Researcher: The target is a bacterial glyoxalase: MKRVGVVLSGCGVYDGAEIHESVITLLALARQGAQAVCFAPDKNQSEVINHLTGEPMAETRNILIEAARIARGAIQPLSEAKADELDALIVPGGFGAAKNLSSFASQGSECHVDVSLQALAQQMHAAGKPLGFICIAPALLPKIFDFPLRLTIGTDIDTAEAIEEMGGEHVPCPVDDIVVDEENKVVTTPAYMLAEDIAQAATGIEKLVERVLVLAS

The starting design is a 90-residue minibinder: SEEDEYERRLYRVEPSTPNPAYNLLLLEILLNAFARRFGIDDELRQELLRELYRYFGGRGPEDFRAAIKSFWEKVRRKYREWRRRRGFRR

Here is the predicted structure of the unmutated complex.
């Protein structure tokens, strides 16, 4: 049984992990006989957003506690993740990828990535293990790794330019497909960067999970 | 001009993007890039972000391009007012 780390950046598209993408990932893993091992940073999230209005709220919330809502309590601090206990790593999108796991939303091409995520991803890659990044999360890859990677966030020109500025090799990708860097075993898909509904988001994410599990064999 | 270039980048965010949340994220990234390029302080940046969320948060605007135009006009006005006040702080 493959053990796949799933890094959740909170709970909710505007201020954490994208719930649809996270649940589709977990469902696809379970259907393929893999075990999801969920992780999240144990720190305050960048902001709290009223999902009915899109407006910031005067609250504080912990990323790990919020992500536990998705994982049904089966989740660990990201700082405790160990690459030698995992066969693959998947990072769903959501604003939390650009605000909690990194500073990409505020700093663009000059962003930094959460040190625990960066270390874990680097260790997984060094061990020859595959990585999957979904939606906006692929934008973090050029800051995690210092070599060119083939990756996608769909078709947004300004985001693609930021990726290229950071040294990544952006490949435009339709909503229902994936981009695979075969040499580096990195799989990416646009999901809600392009998806009109949950079914469209699911098609690419299911392909990503399938390919990640193939590469983990 | 550099302001005109930024305006053109705002209009490049696709109005047919089916997920209003990601339109908001892309516009926020562009606003933060504007703030860095033009040396805008955090107080004004946060004020502009509140305006962005007012225009594009939740379900988003009914007329995306009209909202971009109105938002950009407000950003330009607030930026120019901020510059005048900063220029007199000696």

What is the site like?

Modeller: The binder's second helix lies across a hydrophobic patch that includes target Phe95, Ile136, Tyr192 and Met193, bordered by the target's charged Lys99, Asp158 and Glu196. The structures, and the binding outcomes judged from them, are computed rather than measured.

Researcher: Does methionine in place of Tyr22 give this binder better affinity?

Modeller: Yes, better predicted affinity. On the second helix, tyrosine touches target Val13, Phe95, Cys135, Ile136, Tyr192 and Met193 and hydrogen-bonds to the Gly94 backbone. Methionine keeps only Cys135, Tyr192 and Met193, so a slimmer, flexible side chain may fit this pocket more comfortably. This design becomes the running best.

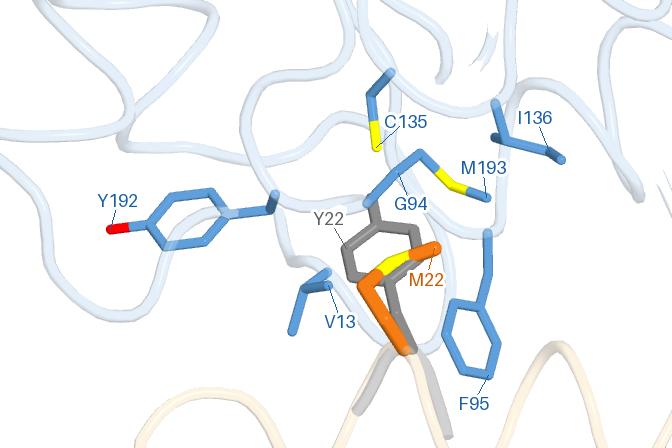
Methionine (orange) in place of binder Tyr22 (gray), with target residues including Phe95, Cys135, Tyr192 and Met193 in blue. The close-ups each come from a single predicted structure, whose polar contacts are dashed; the text follows the consensus of the predictions, so the two can differ.

Researcher: Would you expect tryptophan in place of Ile29 to help the binder engage?

Modeller: No, it is expected to hinder engagement severely. Both residues reach from the second helix to target Phe104 and Ala105, but tryptophan extends to Asp158 and Ala162, and binder Tyr53 loses target Gly54. The large ring probably crowds the interface.

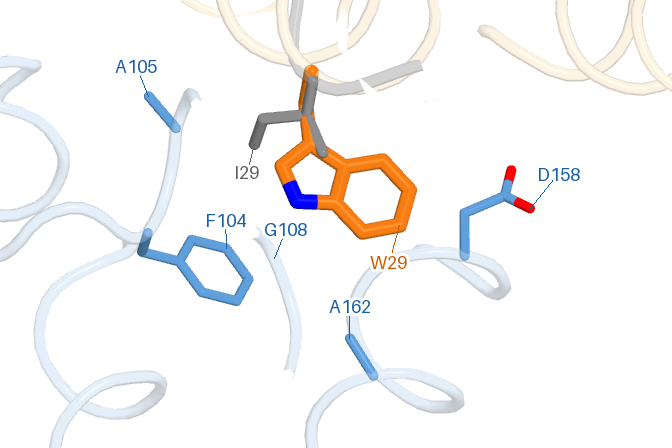
Tryptophan in place of binder Ile29, with target Phe104, Ala105, Asp158 and Ala162.

Researcher: By your best estimate, does tryptophan in place of binder Tyr53 strengthen, weaken or preserve binding?

Modeller: It preserves it, by this prediction. The third-helix tyrosine touches target Ile49, Gly54 and Pro56 and hydrogen-bonds to Lys99. Tryptophan retains only Pro56, though a salt bridge gained between binder Arg12 and target Glu161 may compensate. Tyrosine stays.

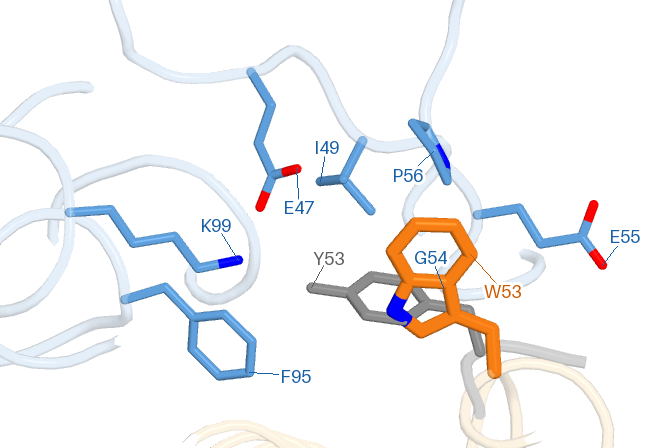
Tryptophan in place of binder Tyr53, with target Ile49, Gly54, Pro56 and Lys99.

Researcher: Judge methionine in place of binder Ile29: does binding drop?

Modeller: No, predicted binding holds steady. Methionine keeps target Phe104 and Ala105, although binder Asn19 and Tyr53 lose some packing. This position seems to accept a flexible chain more readily than a bulky ring. Isoleucine stays.

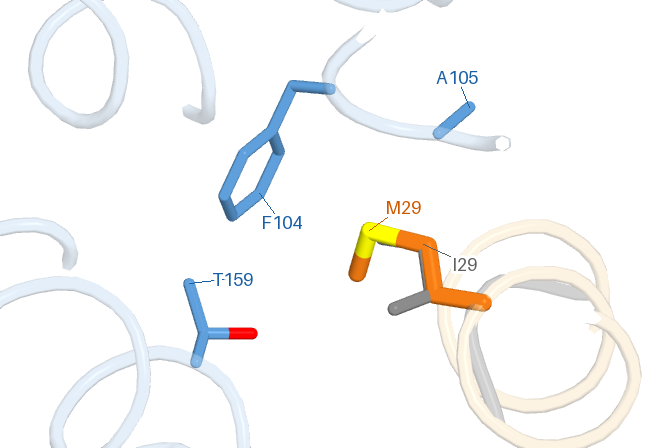
Methionine in place of binder Ile29, with target Phe104, Ala105 and Thr159.

Researcher: Does arginine in place of binder Gln46 give better affinity than the running best has?

Modeller: No, computed affinity is about equal. Neither residue makes lasting contact with the target from this third-helix position, and glutamine remains.

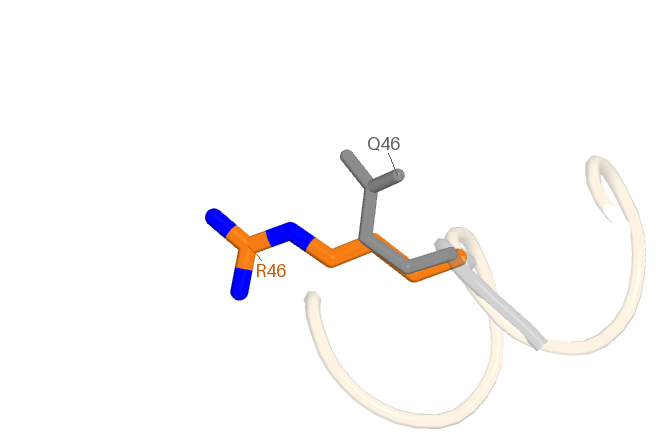
Arginine in place of binder Gln46, with no target residue close enough to draw.

Researcher: Should phenylalanine in place of Glu28 help the binder engage?

Modeller: No, modelled engagement is far poorer. The second-helix glutamate forms a salt bridge with target Lys99, despite lying near the like-charged Glu47. Phenylalanine instead touches target Phe95 and Ala105, which apparently cannot make up for the lost charge pair.

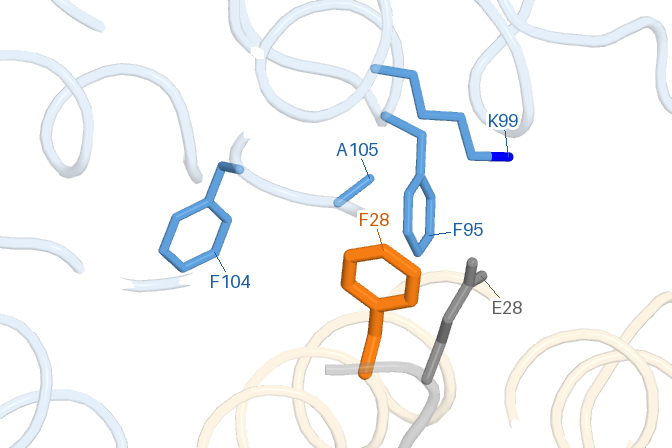
Phenylalanine in place of binder Glu28, with target Phe95, Lys99 and Ala105.

Researcher: Would lysine in place of binder Asn19 strengthen, weaken or preserve binding?

Modeller: It is predicted to preserve it. This loop asparagine rests against target Tyr192 and hydrogen-bonds to its backbone, whereas lysine finds no stable partner. New contacts from binder Met22 to target Ile136 and binder Leu25 to target Ala98 may offset that. Asparagine stays.

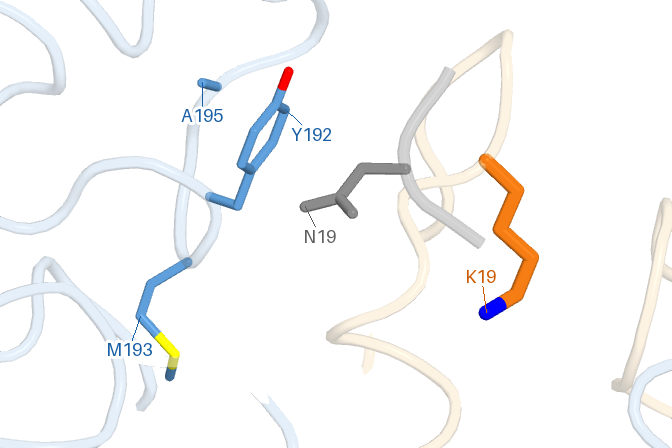
Lysine in place of binder Asn19, with target Tyr192, Met193 and Ala195.

Researcher: With methionine in place of binder Phe38, does binding drop?

Modeller: No, predicted binding climbs. Neither side chain at this second-helix position holds on to the target, and binder Tyr53 loses target Gly54, so the contacts don't explain the gain. Met38 joins Met22 in the running best.

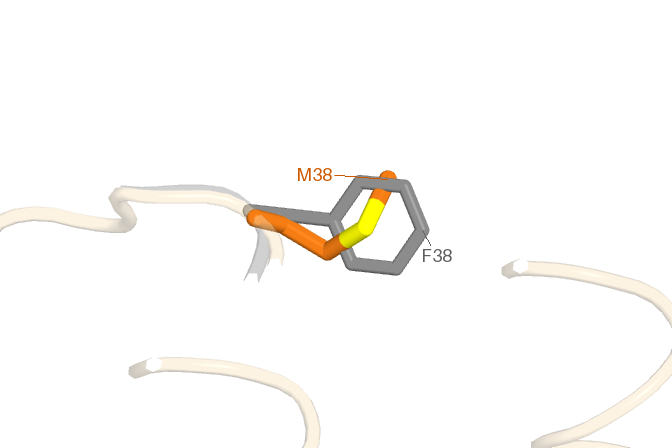
Methionine in place of binder Phe38, with no target residue near enough to show.

Researcher: Does leucine in place of binder Tyr11 improve affinity?

Modeller: No, predicted affinity is much the same. Neither residue engages the target from this first-helix position. Binder Arg9 loses a salt bridge to target Glu161 at no apparent cost, and tyrosine is retained.

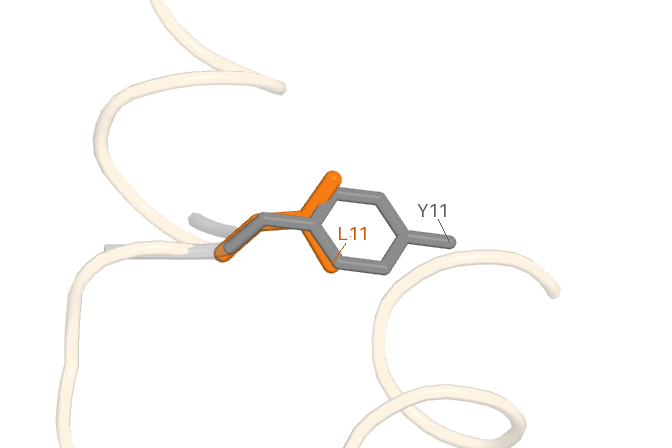
Leucine in place of binder Tyr11, with no target residue in drawing range.

Researcher: Would you expect tyrosine in place of binder Phe64 to help?

Modeller: No, modelled engagement seems unaffected. The fourth-helix ring has no persistent target contact with or without the hydroxyl. Phenylalanine stays.

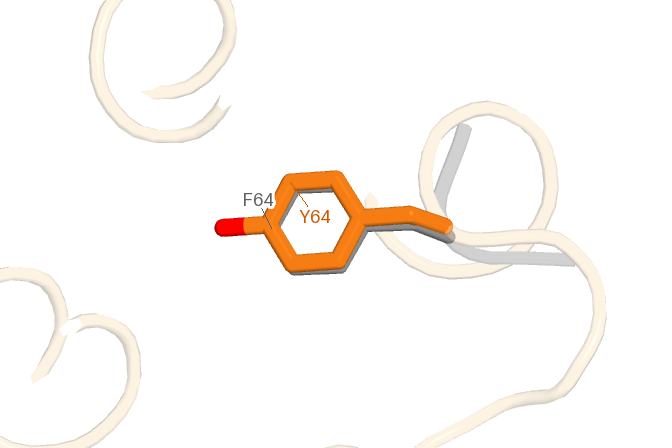
Tyrosine in place of binder Phe64, with no target residue close enough to show.

Researcher: What is your estimate for glutamine in place of binder Asn19: stronger, weaker or preserved binding?

Modeller: Preserved, as computed. Glutamine still touches target Tyr192, but trades the hydrogen bond to that backbone for bonds to the backbones of Ala195 and Glu196. Together with lysine, this suggests a tolerant position. The running best is unchanged.

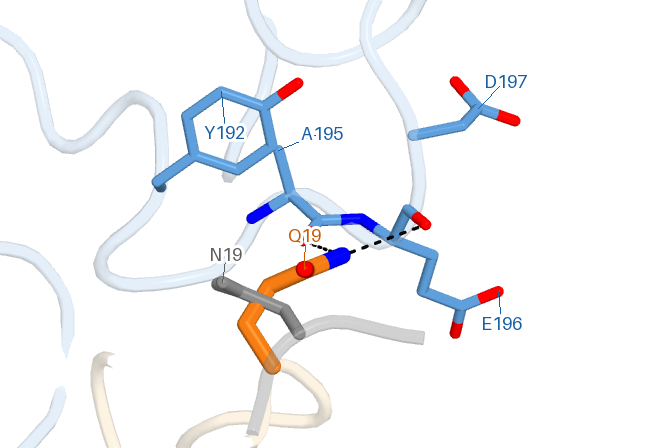
Glutamine in place of binder Asn19, with target Tyr192, Ala195 and Glu196.

Researcher: Judge asparagine in place of binder Asp63: does binding fall?

Modeller: No, it holds level in the prediction. The replacement removes a charge from a loop position where neither residue has a regular target partner. Aspartate remains.

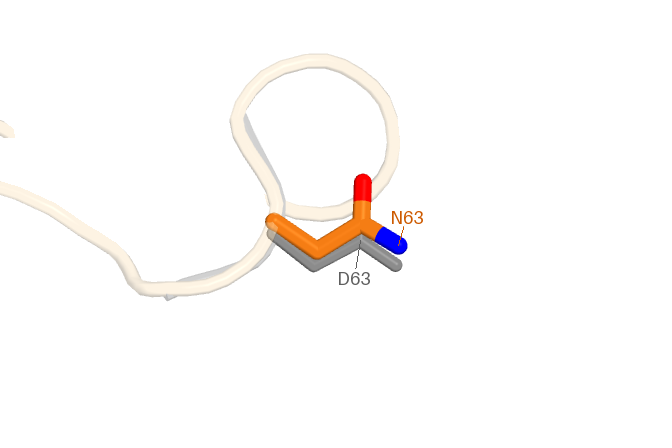
Asparagine in place of binder Asp63, with no target residue near enough to draw.

Researcher: Does alanine in place of Leu25 give the binder better affinity?

Modeller: No, poorer predicted affinity. Leucine reaches from the second helix to target Phe95 and Ile136, while alanine reaches only Phe95. Other contacts rearrange: despite some new ones, binder Met22 loses target Cys135, binder Leu24 loses target Phe95, and binder Tyr53 loses its hydrogen bond to target Lys99. Leucine stays, and its bulk probably helps seat the helix.

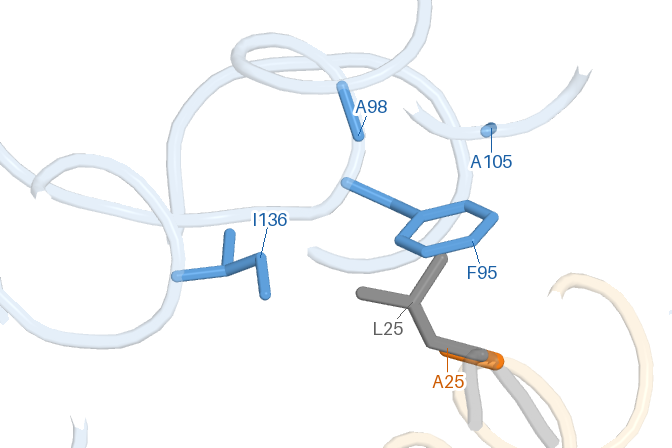
Alanine in place of binder Leu25, with target Phe95, Ala98 and Ile136.

Researcher: Would methionine in place of Leu10 help the binder engage?

Modeller: Yes, it is expected to help. Neither residue makes sustained target contact from the first helix. Elsewhere, the backbone of binder Ser16 gains a hydrogen bond to target Thr155, while binder Arg9 loses its salt bridge to target Glu161. The benefit may be indirect, through the way this helix settles. Met10 is carried into the running best.

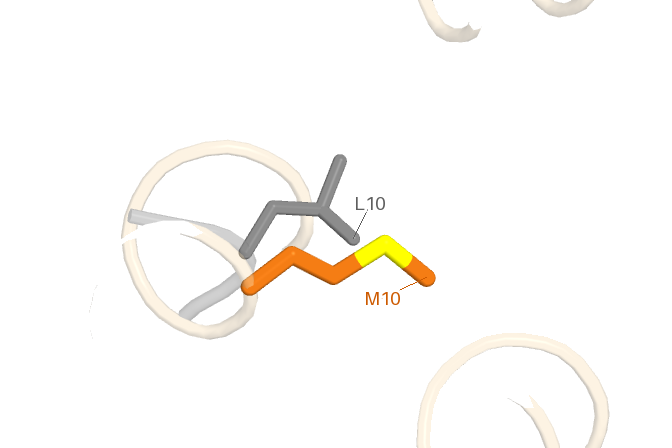
Methionine in place of binder Leu10, with no target residue in drawing range.

Researcher: Does aspartate in place of binder Pro18 strengthen, weaken or preserve binding?

Modeller: It weakens it greatly, by this prediction. The loop proline lies against target Leu194 and Glu196. Aspartate gives up that packing and puts a negative charge beside Glu196. Binder Arg9 also loses its packing against target Asp158, binder Arg12 its salt bridge to that residue, and binder Ser16 its bond to target Thr155. Repulsion and a looser loop could both contribute. Proline stays.

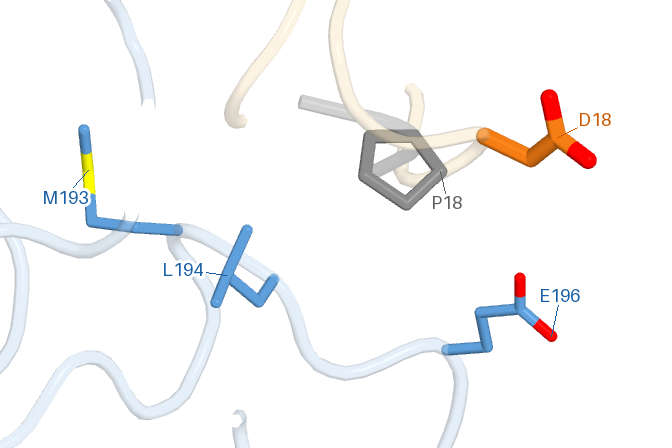
Aspartate in place of binder Pro18, with target Met193, Leu194 and Glu196.

Researcher: With alanine in place of binder Leu26, does binding drop?

Modeller: Yes, predicted binding drops. This second-helix leucine meets target Asp156 and Met193, and alanine reaches neither. Binder Ser16 also loses its packing against target Asp156. The shorter side chain probably leaves a gap, and leucine is kept.

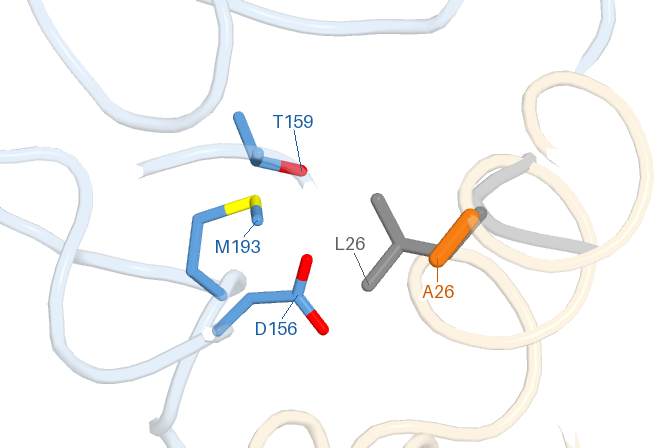
Alanine in place of binder Leu26, with target Asp156, Thr159 and Met193.

Researcher: Which design is best overall?

Modeller: The one with methionine in place of Leu10, Tyr22 and Phe38. It is predicted to bind far better than the starting design, and its interface is modelled with confidence.

Its sequence is: SEEDEYERRMYRVEPSTPNPAMNLLLLEILLNAFARRMGIDDELRQELLRELYRYFGGRGPEDFRAAIKSFWEKVRRKYREWRRRRGFRR

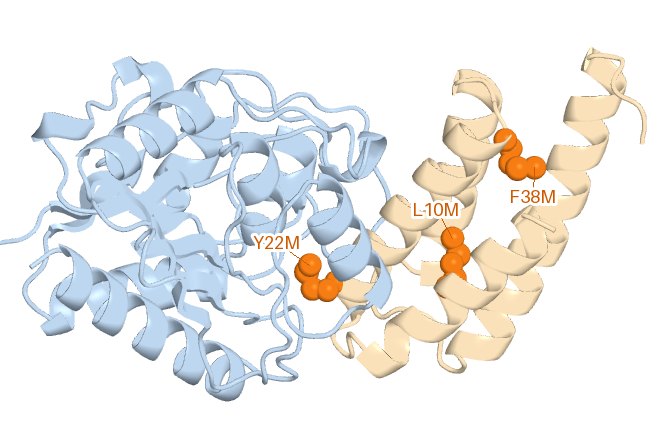
The whole final complex, with the target pale blue, the binder pale orange, and binder Met10, Met22 and Met38 as orange spheres.

Researcher: What does this target want from a binder?

Modeller: The predictions favor medium-sized hydrophobic side chains along the binder's second helix. That means methionine at 22 against target Cys135, Tyr192 and Met193, leucine at 25 against target Phe95 and Ile136, leucine at 26 against target Asp156 and Met193, and isoleucine or methionine at 29 against target Phe104 and Ala105.

Around that core, they favor binder Glu28 paired with target Lys99, and binder Pro18 against target Leu194 and Glu196. Binder Arg9 and Arg12 form salt bridges with target Asp158, though no replacement tests them directly. Methionines at binder positions 10 and 38 are favored without direct contact, while 19 and 53 tolerate the alternatives tried.

They argue against tryptophan at binder position 29, shrinking 25 or 26 to alanine, trading the charge at 28 for an aromatic ring, and placing an acid at 18 beside target Glu196.